Q: The target is a bacterial cupin domain-containing protein.

Target sequence: MEVIHFSDCDAVAVEQFPFKGTMRKVVGTSVRWLSRAGDDGHGNAEYGLRHFTVEPGGEIPIHNHFYHQTMYILTGRFECWRFDGETEKLLEKREVGPGDSVYIPSLEAHGMRNVGTEPATFLCCIANVYEGQE

Starting minibinder: GLSRRTKYIFRRAIEALKKAKSESERYAIAPFLRGFVPKNKELSKEDKDAIFDALDKKDWARVAELLEALVNQ

Structure prediction before any mutation:
């Protein structure tokens, strides 16, 4: 059993995400990996758990990925987006807040923005097997 | 042969490549394979090199073919 506090994990700036062969700028976003490799084998788990912080007006742009994910909102408010990946047309938007769970299917084009005046946070669970850790 | 987990992952990648509606979906699968394949201890160097060559050429049909051959061993 390993217990860590999220504030003891390094915050890493998220600079960009790939989409359609180009890189899309991420604004005001940092990530902490709550899963750790090397102490008791947690880095080999089938899932990753990440803690995200997004500053006011910060944005995660349109992007997709092969892994599916679930986001659980801890604090603040987000506007979440679903896009047509080919045209980049906005298909749906939803405002979400603490206690809301957002599932993103594999390859679905999506993004989000902190629409509040304070830093907003969420947990993100992904299939970690795609990144592999020794 | 490949573990059940590796076969499952490759089958999902094969299905996604074959059903991809746009280049945005195909481009999203490539970064996954570039991260997963080198770290996989079940694959030979020859298999890894072949997959990377196909990825570099954006030969998605060849990528799917190579993965199919591996899962059917």
């Amino acid at each position: 059993m390993e217990v860590i506090h999220f504030s003891d994990c390094d915050a890493v700036a998220v600079e960009q995400f790939p989409f359609k062969g180009t890189m899309r700028k991420v604004v005001g976003t940092s990530v902490r990996w709550l899963s750790r490799a090397g102490d008791d084998g947690h880095g080999n788990a089938e899932y990753g758990l990440r803690h995200f912080t997004v500053e006011p007006g910060g944005e995660i742009p349109i992007h997709n990925h092969f892994y599916h994910q679930t986001m659980y909102i801890l604090t603040g408010r987000f506007e979440c987006w679903r896009f047509d990946g080919e045209t980049e047309k906005l298909l749906e938007k939803r405002e979400v807040g603490p206690g809301d769970s957002v599932y993103i299917p594999s390859l679905e084009a999506h993004g989000m923005r902190n629409v509040g005046t304070e830093p907003a946070t969420f947990l993100c669970c992904i299939a970690n097997v795609y990144e592999g850790q020794e | 042969g490949l573990s059940r987990r590796t076969k499952y992952i490759f089958r999902r990648a094969i299905e996604a490549l074959k059903k991809a509606k746009s280049e945005s979906e195909r481009y999203a699968i490539a970064p996954f394979l570039r991260g997963f394949v080198p770290k996989n201890k079940e694959l030979s160097k020859e298999d890894k090199d072949a997959i990377f060559d196909a990825l570099d050429k954006k030969d998605w049909a060849r990528v799917a073919e190579l993965l199919e051959a591996l899962v059917n061993q």

A: Every structure and effect on binding discussed here is predicted by computation, not measured.

Q: Could changing the binder's isoleucine 9 to asparagine, serine 22 to asparagine, serine 24 to leucine and alanine 28 to leucine weaken the interaction?

A: Yes, it likely does, so the starting design stays. The substitutions span the first two helices and their connecting loop, but neither design has a reliable placement on the target, so contacts cannot explain the loss.

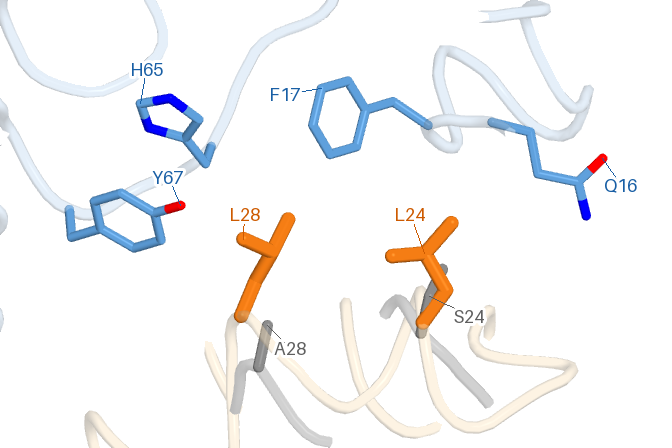
Serine 24 to leucine and alanine 28 to leucine near target Gln16, Phe17, His65 and Tyr67, with old side chains gray, new ones orange and target residues blue. Only one of the repeated predictions is pictured each time, with dashes for its possible hydrogen bonds; the discussion ignores those that don't recur across predictions.

Q: What's the likely effect of isoleucine 9 to methionine with arginine 12 to tyrosine?

A: Likely a loss in binding, so both are dropped. The first helix trades a branched side chain for a flexible one and a positive charge for a ring, and its position remains uncertain.

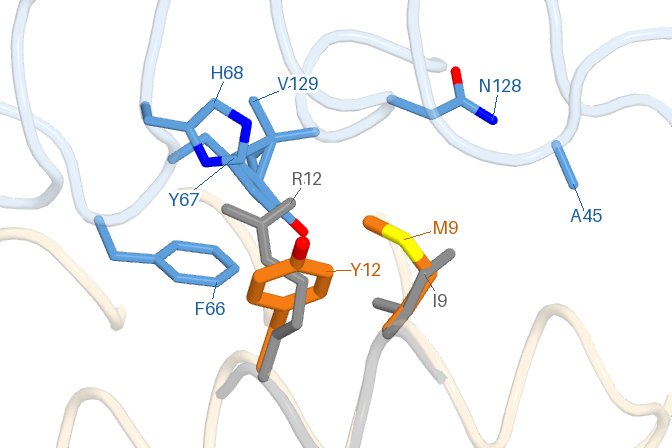
Arginine 12 to tyrosine and isoleucine 9 to methionine near target Phe66, His68 and Val129.

Q: If arginine 12 to glycine and alanine 28 to aspartate were the only differences, would binding remain the same?

A: No, it is predicted to decrease. Glycine and aspartate both tend to destabilize helices, which may matter, but there are no trustworthy contacts to examine.

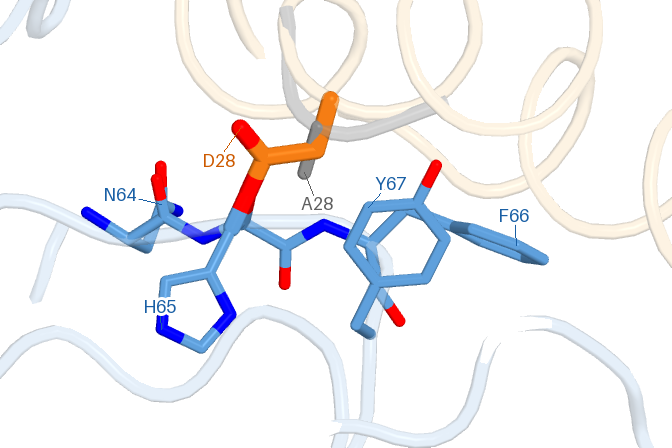
Alanine 28 to aspartate near target Asn64, His65, Phe66 and Tyr67.

Q: What consequence do glutamate 25 to leucine and phenylalanine 32 to leucine have for the starting design?

A: Modelled binding becomes weaker. Placing these leucines on the second helix yields no dependable binding arrangement, and neither is kept.

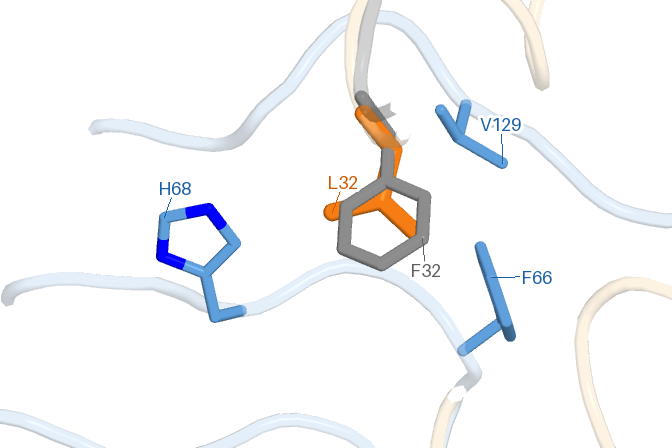
Phenylalanine 32 to leucine near target Phe66, His68 and Val129.

Q: What is predicted for glutamate 23 to histidine with phenylalanine 32 to aspartate?

A: Decline. The loop loses a negative charge, while the second helix gains one in place of an aromatic ring. With the complex still uncertain, the cause is unclear.

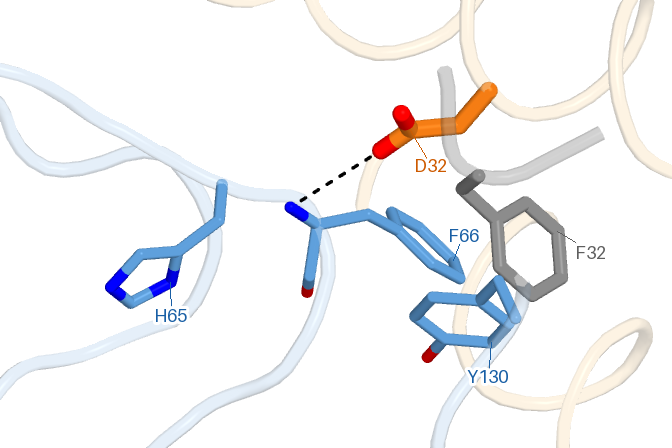
Phenylalanine 32 to aspartate near target His65, Phe66 and Tyr130.

Q: Do isoleucine 9 to methionine, serine 22 to tyrosine, tyrosine 27 to threonine and phenylalanine 32 to tryptophan make the starting binder stick better?

A: No, predicted binding gets worse. Redistributing aromatic bulk this way gives no credible interface, and the start remains the best design so far.

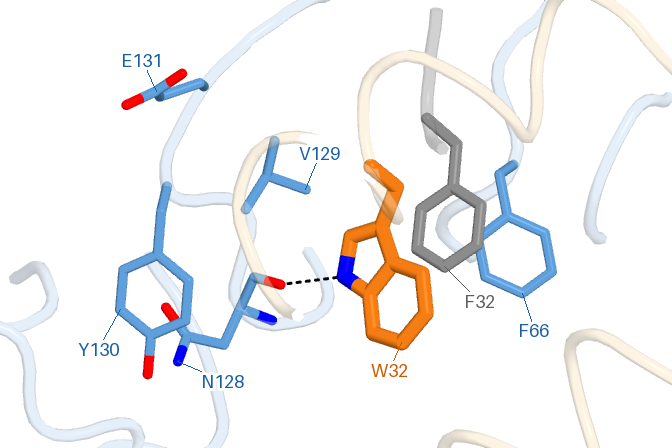
Phenylalanine 32 to tryptophan near target Phe66, Val129 and Tyr130.

Q: Could tyrosine 27 to glutamine with lysine 39 to leucine weaken the interaction?

A: Yes, the pair likely weakens it and is discarded. Both lie in the second helix, with no reliable contacts before or after to say why.

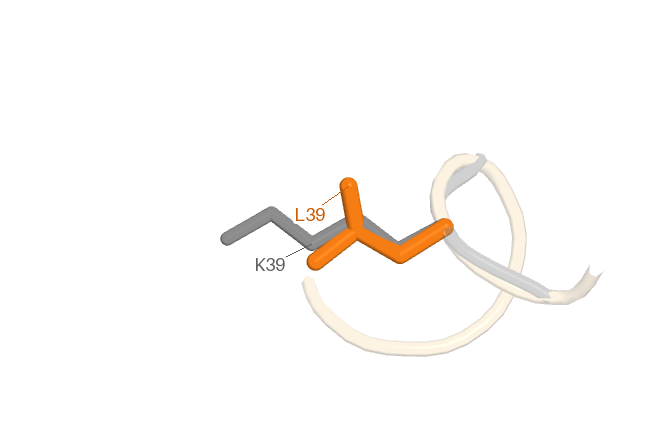
Lysine 39 to leucine, with no target residue close enough to draw.

Q: What's the likely effect of serine 22 to asparagine with glutamate 23 to serine?

A: Likely a gain in binding, making this the best design so far. The binder now has a well-defined position, with loop residue Asn22 against target Glu86 and Ser23 grazing target Lys20. Removing a negative charge near Glu86 may ease repulsion, though neither substitution is tested alone.

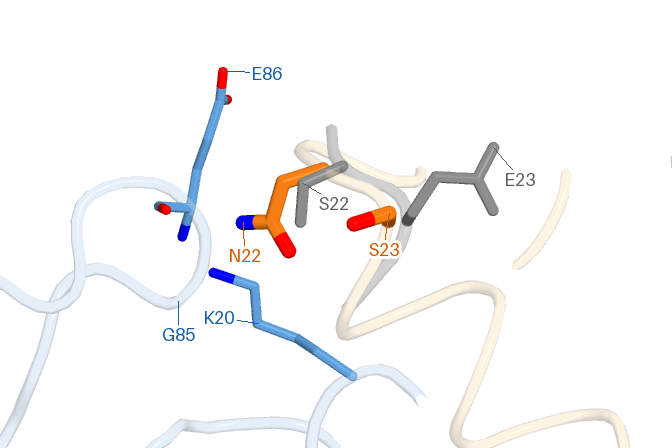
Serine 22 to asparagine and glutamate 23 to serine near target Lys20, Gly85 and Glu86.

Q: If that design also had tyrosine 8 to valine and serine 24 to leucine, would binding remain the same?

A: No, it is expected to fall sharply, so neither is kept. Beforehand, binder Tyr8 leans on target Tyr130, while Ser24 nestles against target Phe19, Lys20 and Gly85, with a backbone hydrogen bond to Asn64. Afterwards, the binder cannot be placed reliably. Leucine may crowd that site, and valine may fall short of Tyr130.

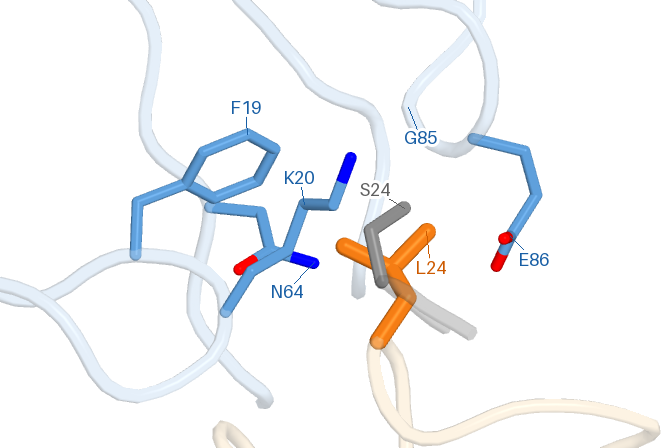
Serine 24 to leucine near target Phe19, Lys20, Asn64 and Gly85.

Q: What consequence do arginine 12 to alanine and serine 24 to asparagine have?

A: Predicted binding becomes much weaker, and both are dropped. Binder Arg12 rests against target Tyr130 and hydrogen bonds to it, a bond alanine's side chain cannot make. Position 24 also grows again. Either could explain why the defined interface disappears.

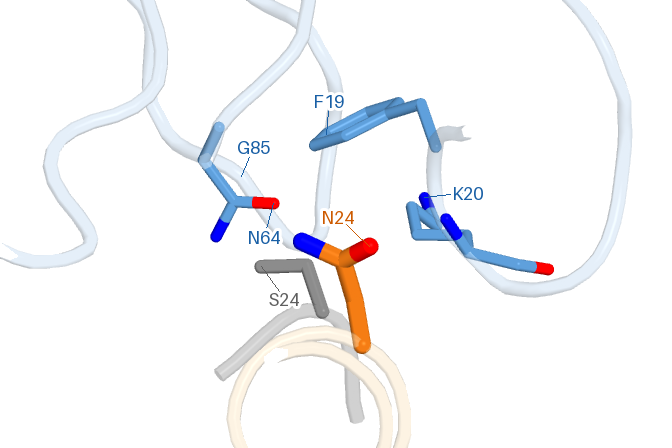
Serine 24 to asparagine, overlaid on the earlier complex near target Phe19, Lys20, Asn64 and Gly85.

Q: What is predicted for proline 31 to aspartate with lysine 45 to aspartate?

A: Improvement, and a large one, giving a new best design so far. The binder shifts, and Asp31 brushes target Pro18 where proline had no lasting contact. Position 45, in the third helix, has no consistent partner either way. So little new contact hardly explains the gain. Removing proline may let the second helix form more regularly, but the two effects cannot be separated.

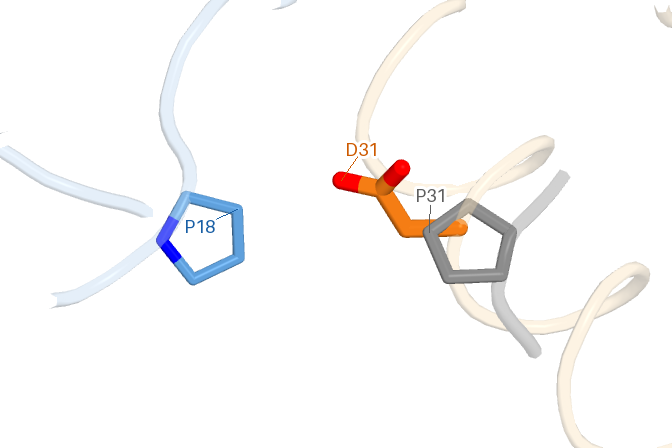
Proline 31 to aspartate near target Pro18.

Q: Could arginine 5 to threonine, threonine 6 to lysine, asparagine 22 to lysine and tyrosine 27 to threonine weaken the interaction?

A: Yes, likely by a lot, so none carries forward. Binder Lys6 gains a salt bridge to target Asp39, and Lys22 still meets target Glu86. However, Thr27 reaches only target Lys20, where tyrosine also covered Gly21. The binder shifts, and its Ala16 and Ile29 leave target Phe66. The lost packing plausibly outweighs the new charge pair.

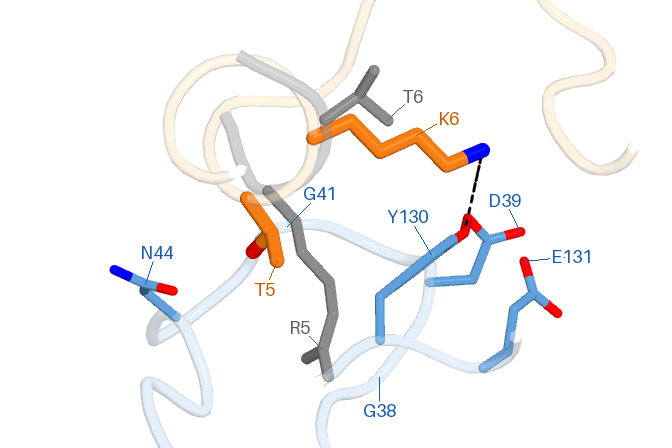
Arginine 5 to threonine and threonine 6 to lysine near target Asp39, Asn44 and Tyr130.

Q: What's the likely effect of asparagine 22 to tyrosine, serine 24 to threonine, glutamate 25 to tryptophan and phenylalanine 36 to threonine?

A: Likely a loss, leaving the best design so far unchanged. All four positions keep their partners, and Thr24 adds hydrogen bonding to target Glu86. Elsewhere, binder Ala16, Ala28 and Ile29 lose contact with target Phe66, Asn64 and Leu107, respectively. Added bulk may hold those neighbors away.

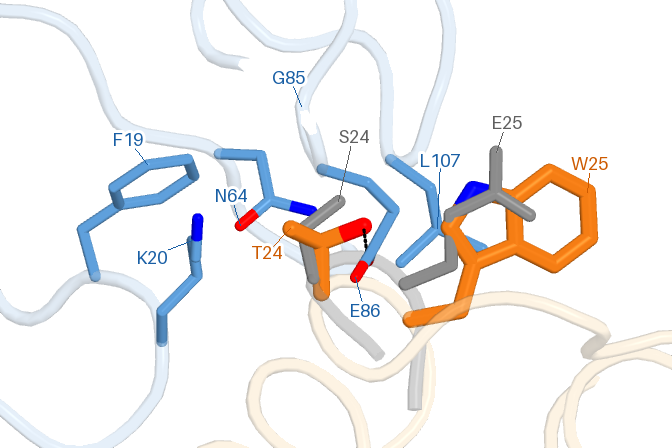
Serine 24 to threonine and glutamate 25 to tryptophan near target Phe19, Glu86 and Leu107.

Q: With only alanine 13 to isoleucine, glutamate 25 to arginine, tyrosine 27 to phenylalanine and isoleucine 29 to lysine, would binding remain the same?

A: No, it is predicted to drop steeply, and the set is discarded. Beforehand, binder Ala13 and Ile29 touch target Phe66, and Glu25 and Ile29 touch target Leu107. Afterwards, no dependable arrangement remains. Crowding this hydrophobic patch or putting a charged lysine against it are both plausible causes.

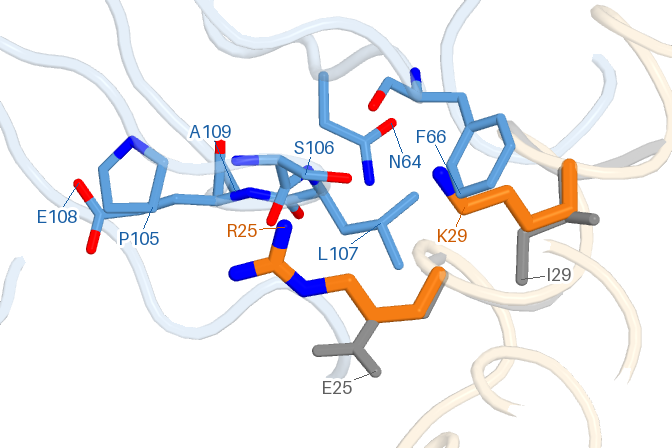
Glutamate 25 to arginine and isoleucine 29 to lysine, overlaid on the earlier complex near target Phe66, Ser106 and Leu107.

Q: What consequence do arginine 4 to tyrosine and glutamate 46 to aspartate have?

A: Essentially none for computed binding, so they are not adopted. Neither position consistently touches the target before or after. Binder Arg5 gains a salt bridge to the target's own Glu46, without evident net benefit.

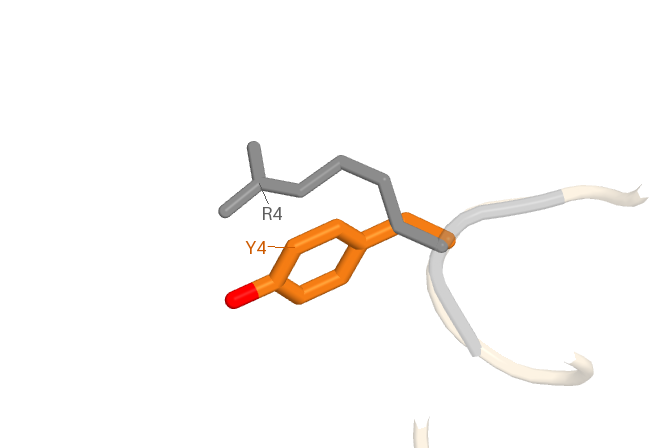
Arginine 4 to tyrosine, with no target residue close enough to draw.

Q: What is predicted for arginine 4 to tyrosine, arginine 5 to asparagine, lysine 7 to isoleucine and arginine 26 to aspartate?

A: Improvement. This becomes the best design so far. Asn5 sits against target Val129, which arginine only skimmed, while the other three positions remain without steady partners. Binder Ile9 and Arg12 gain contact with target Phe66 as Ala16 loses it. A better-seated first helix or reduced positive charge may help, but no single substitution can take the credit.

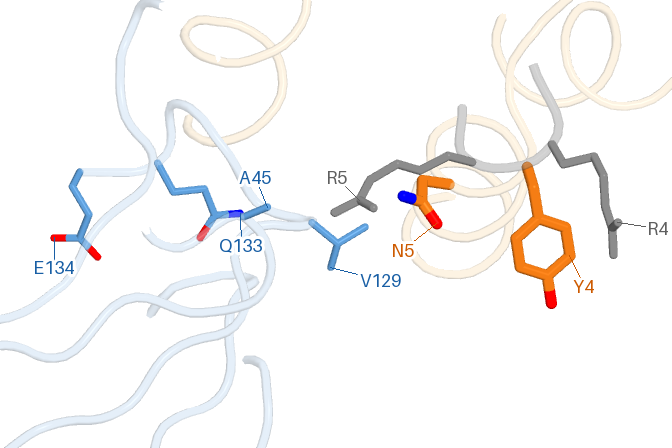
Arginine 5 to asparagine and arginine 4 to tyrosine near target Ala45, Val129, Gln133 and Glu134.

Q: Do alanine 13 to leucine, asparagine 22 to leucine, glutamate 25 to aspartate and alanine 64 to valine make that binder stick better?

A: No, predicted binding is far worse, so none is kept. Asp25 avoids glutamate's close approach to the like-charged target Glu86, and binder Ser23 gains hydrogen bonds there. Yet binder Asn5 leaves target Val129, and Ile9 and Arg12 leave target Phe66. The larger Leu13, still touching Phe66, may wedge the first helix away.

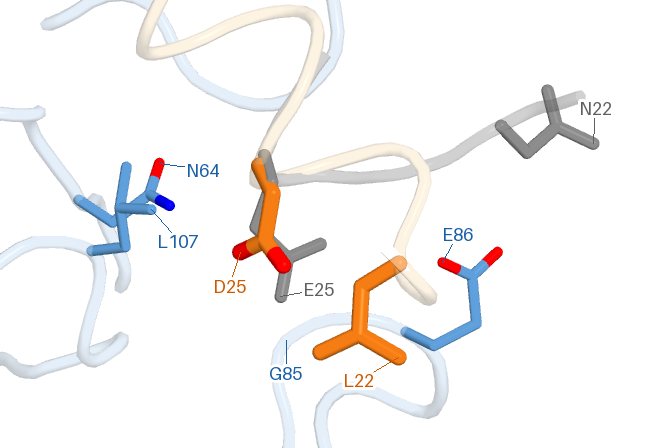
Glutamate 25 to aspartate and asparagine 22 to leucine near target Asn64, Gly85, Glu86 and Leu107.

Q: Could tyrosine 27 to glutamate with phenylalanine 32 to tyrosine weaken the interaction?

A: Yes, it likely weakens it greatly, and both are dropped. Tyr32 stays against target Phe66 and Tyr130 and adds a hydrogen bond to the latter's backbone. Glu27 keeps target Lys20 but loses Gly21. Binder Ile9 and Arg12 also leave Phe66, and Asp31 leaves target Pro18. Again, an extra polar bond seems not to repay lost packing.

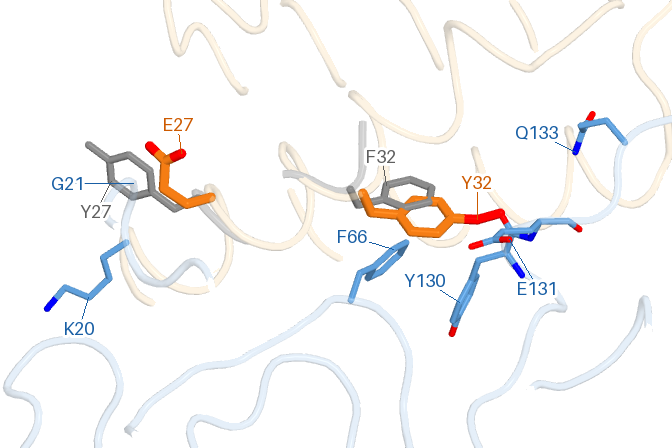
Phenylalanine 32 to tyrosine and tyrosine 27 to glutamate near target Lys20, Gly21, Phe66 and Tyr130.

Q: Which design is best overall?

A: The one combining Asn22 and Ser23, Asp31 and Asp45, and Tyr4, Asn5, Ile7 and Asp26. It is predicted to bind far better than the start, through a confidently modelled interface.

Its sequence: GLSYNTIYIFRRAIEALKKAKNSSEDYAIADFLRGFVPKNKELSDEDKDAIFDALDKKDWARVAELLEALVNQ

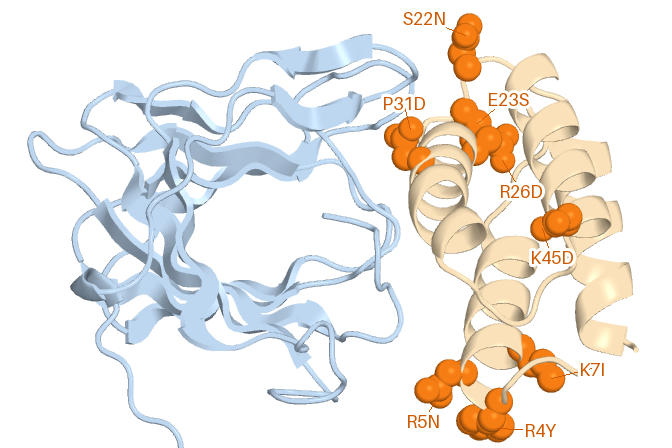
The whole final complex, with the target pale blue, the binder pale orange and side chains that differ from the start as orange spheres.

Q: What does this target want from a binder?

A: The predictions favor two helices fitted closely around target Phe66 and Tyr130. Hydrophobic binder residues Ile9, Ile29 and Phe32 and small Ala13 surround Phe66, with Ile9 and Phe32 also reaching Tyr130. Binder Arg12 lies against Phe66 while hydrogen bonding to target Ser106 and Tyr130, and compact Asn5 meets target Val129.

Along the second helix, they favor small, polar Ser24 beside target Phe19, Lys20 and Gly85, hydrogen bonding with Asn64 and Glu86. Aromatic Tyr27 covers target Lys20 and Gly21, Glu25 meets target Leu107, small Ala28 meets target His65, and aspartate replaces proline at 31 beside target Pro18. The loop before this helix is favored with neutral, polar residues at 22 and 23.

Because the substitutions come in groups, the cautions are inferences. The predictions argue against enlarging binder positions 13 or 24, putting charge at 29, shortening Arg12, removing the ring at 27, or giving up packing on target Phe66 for an extra hydrogen bond or salt bridge.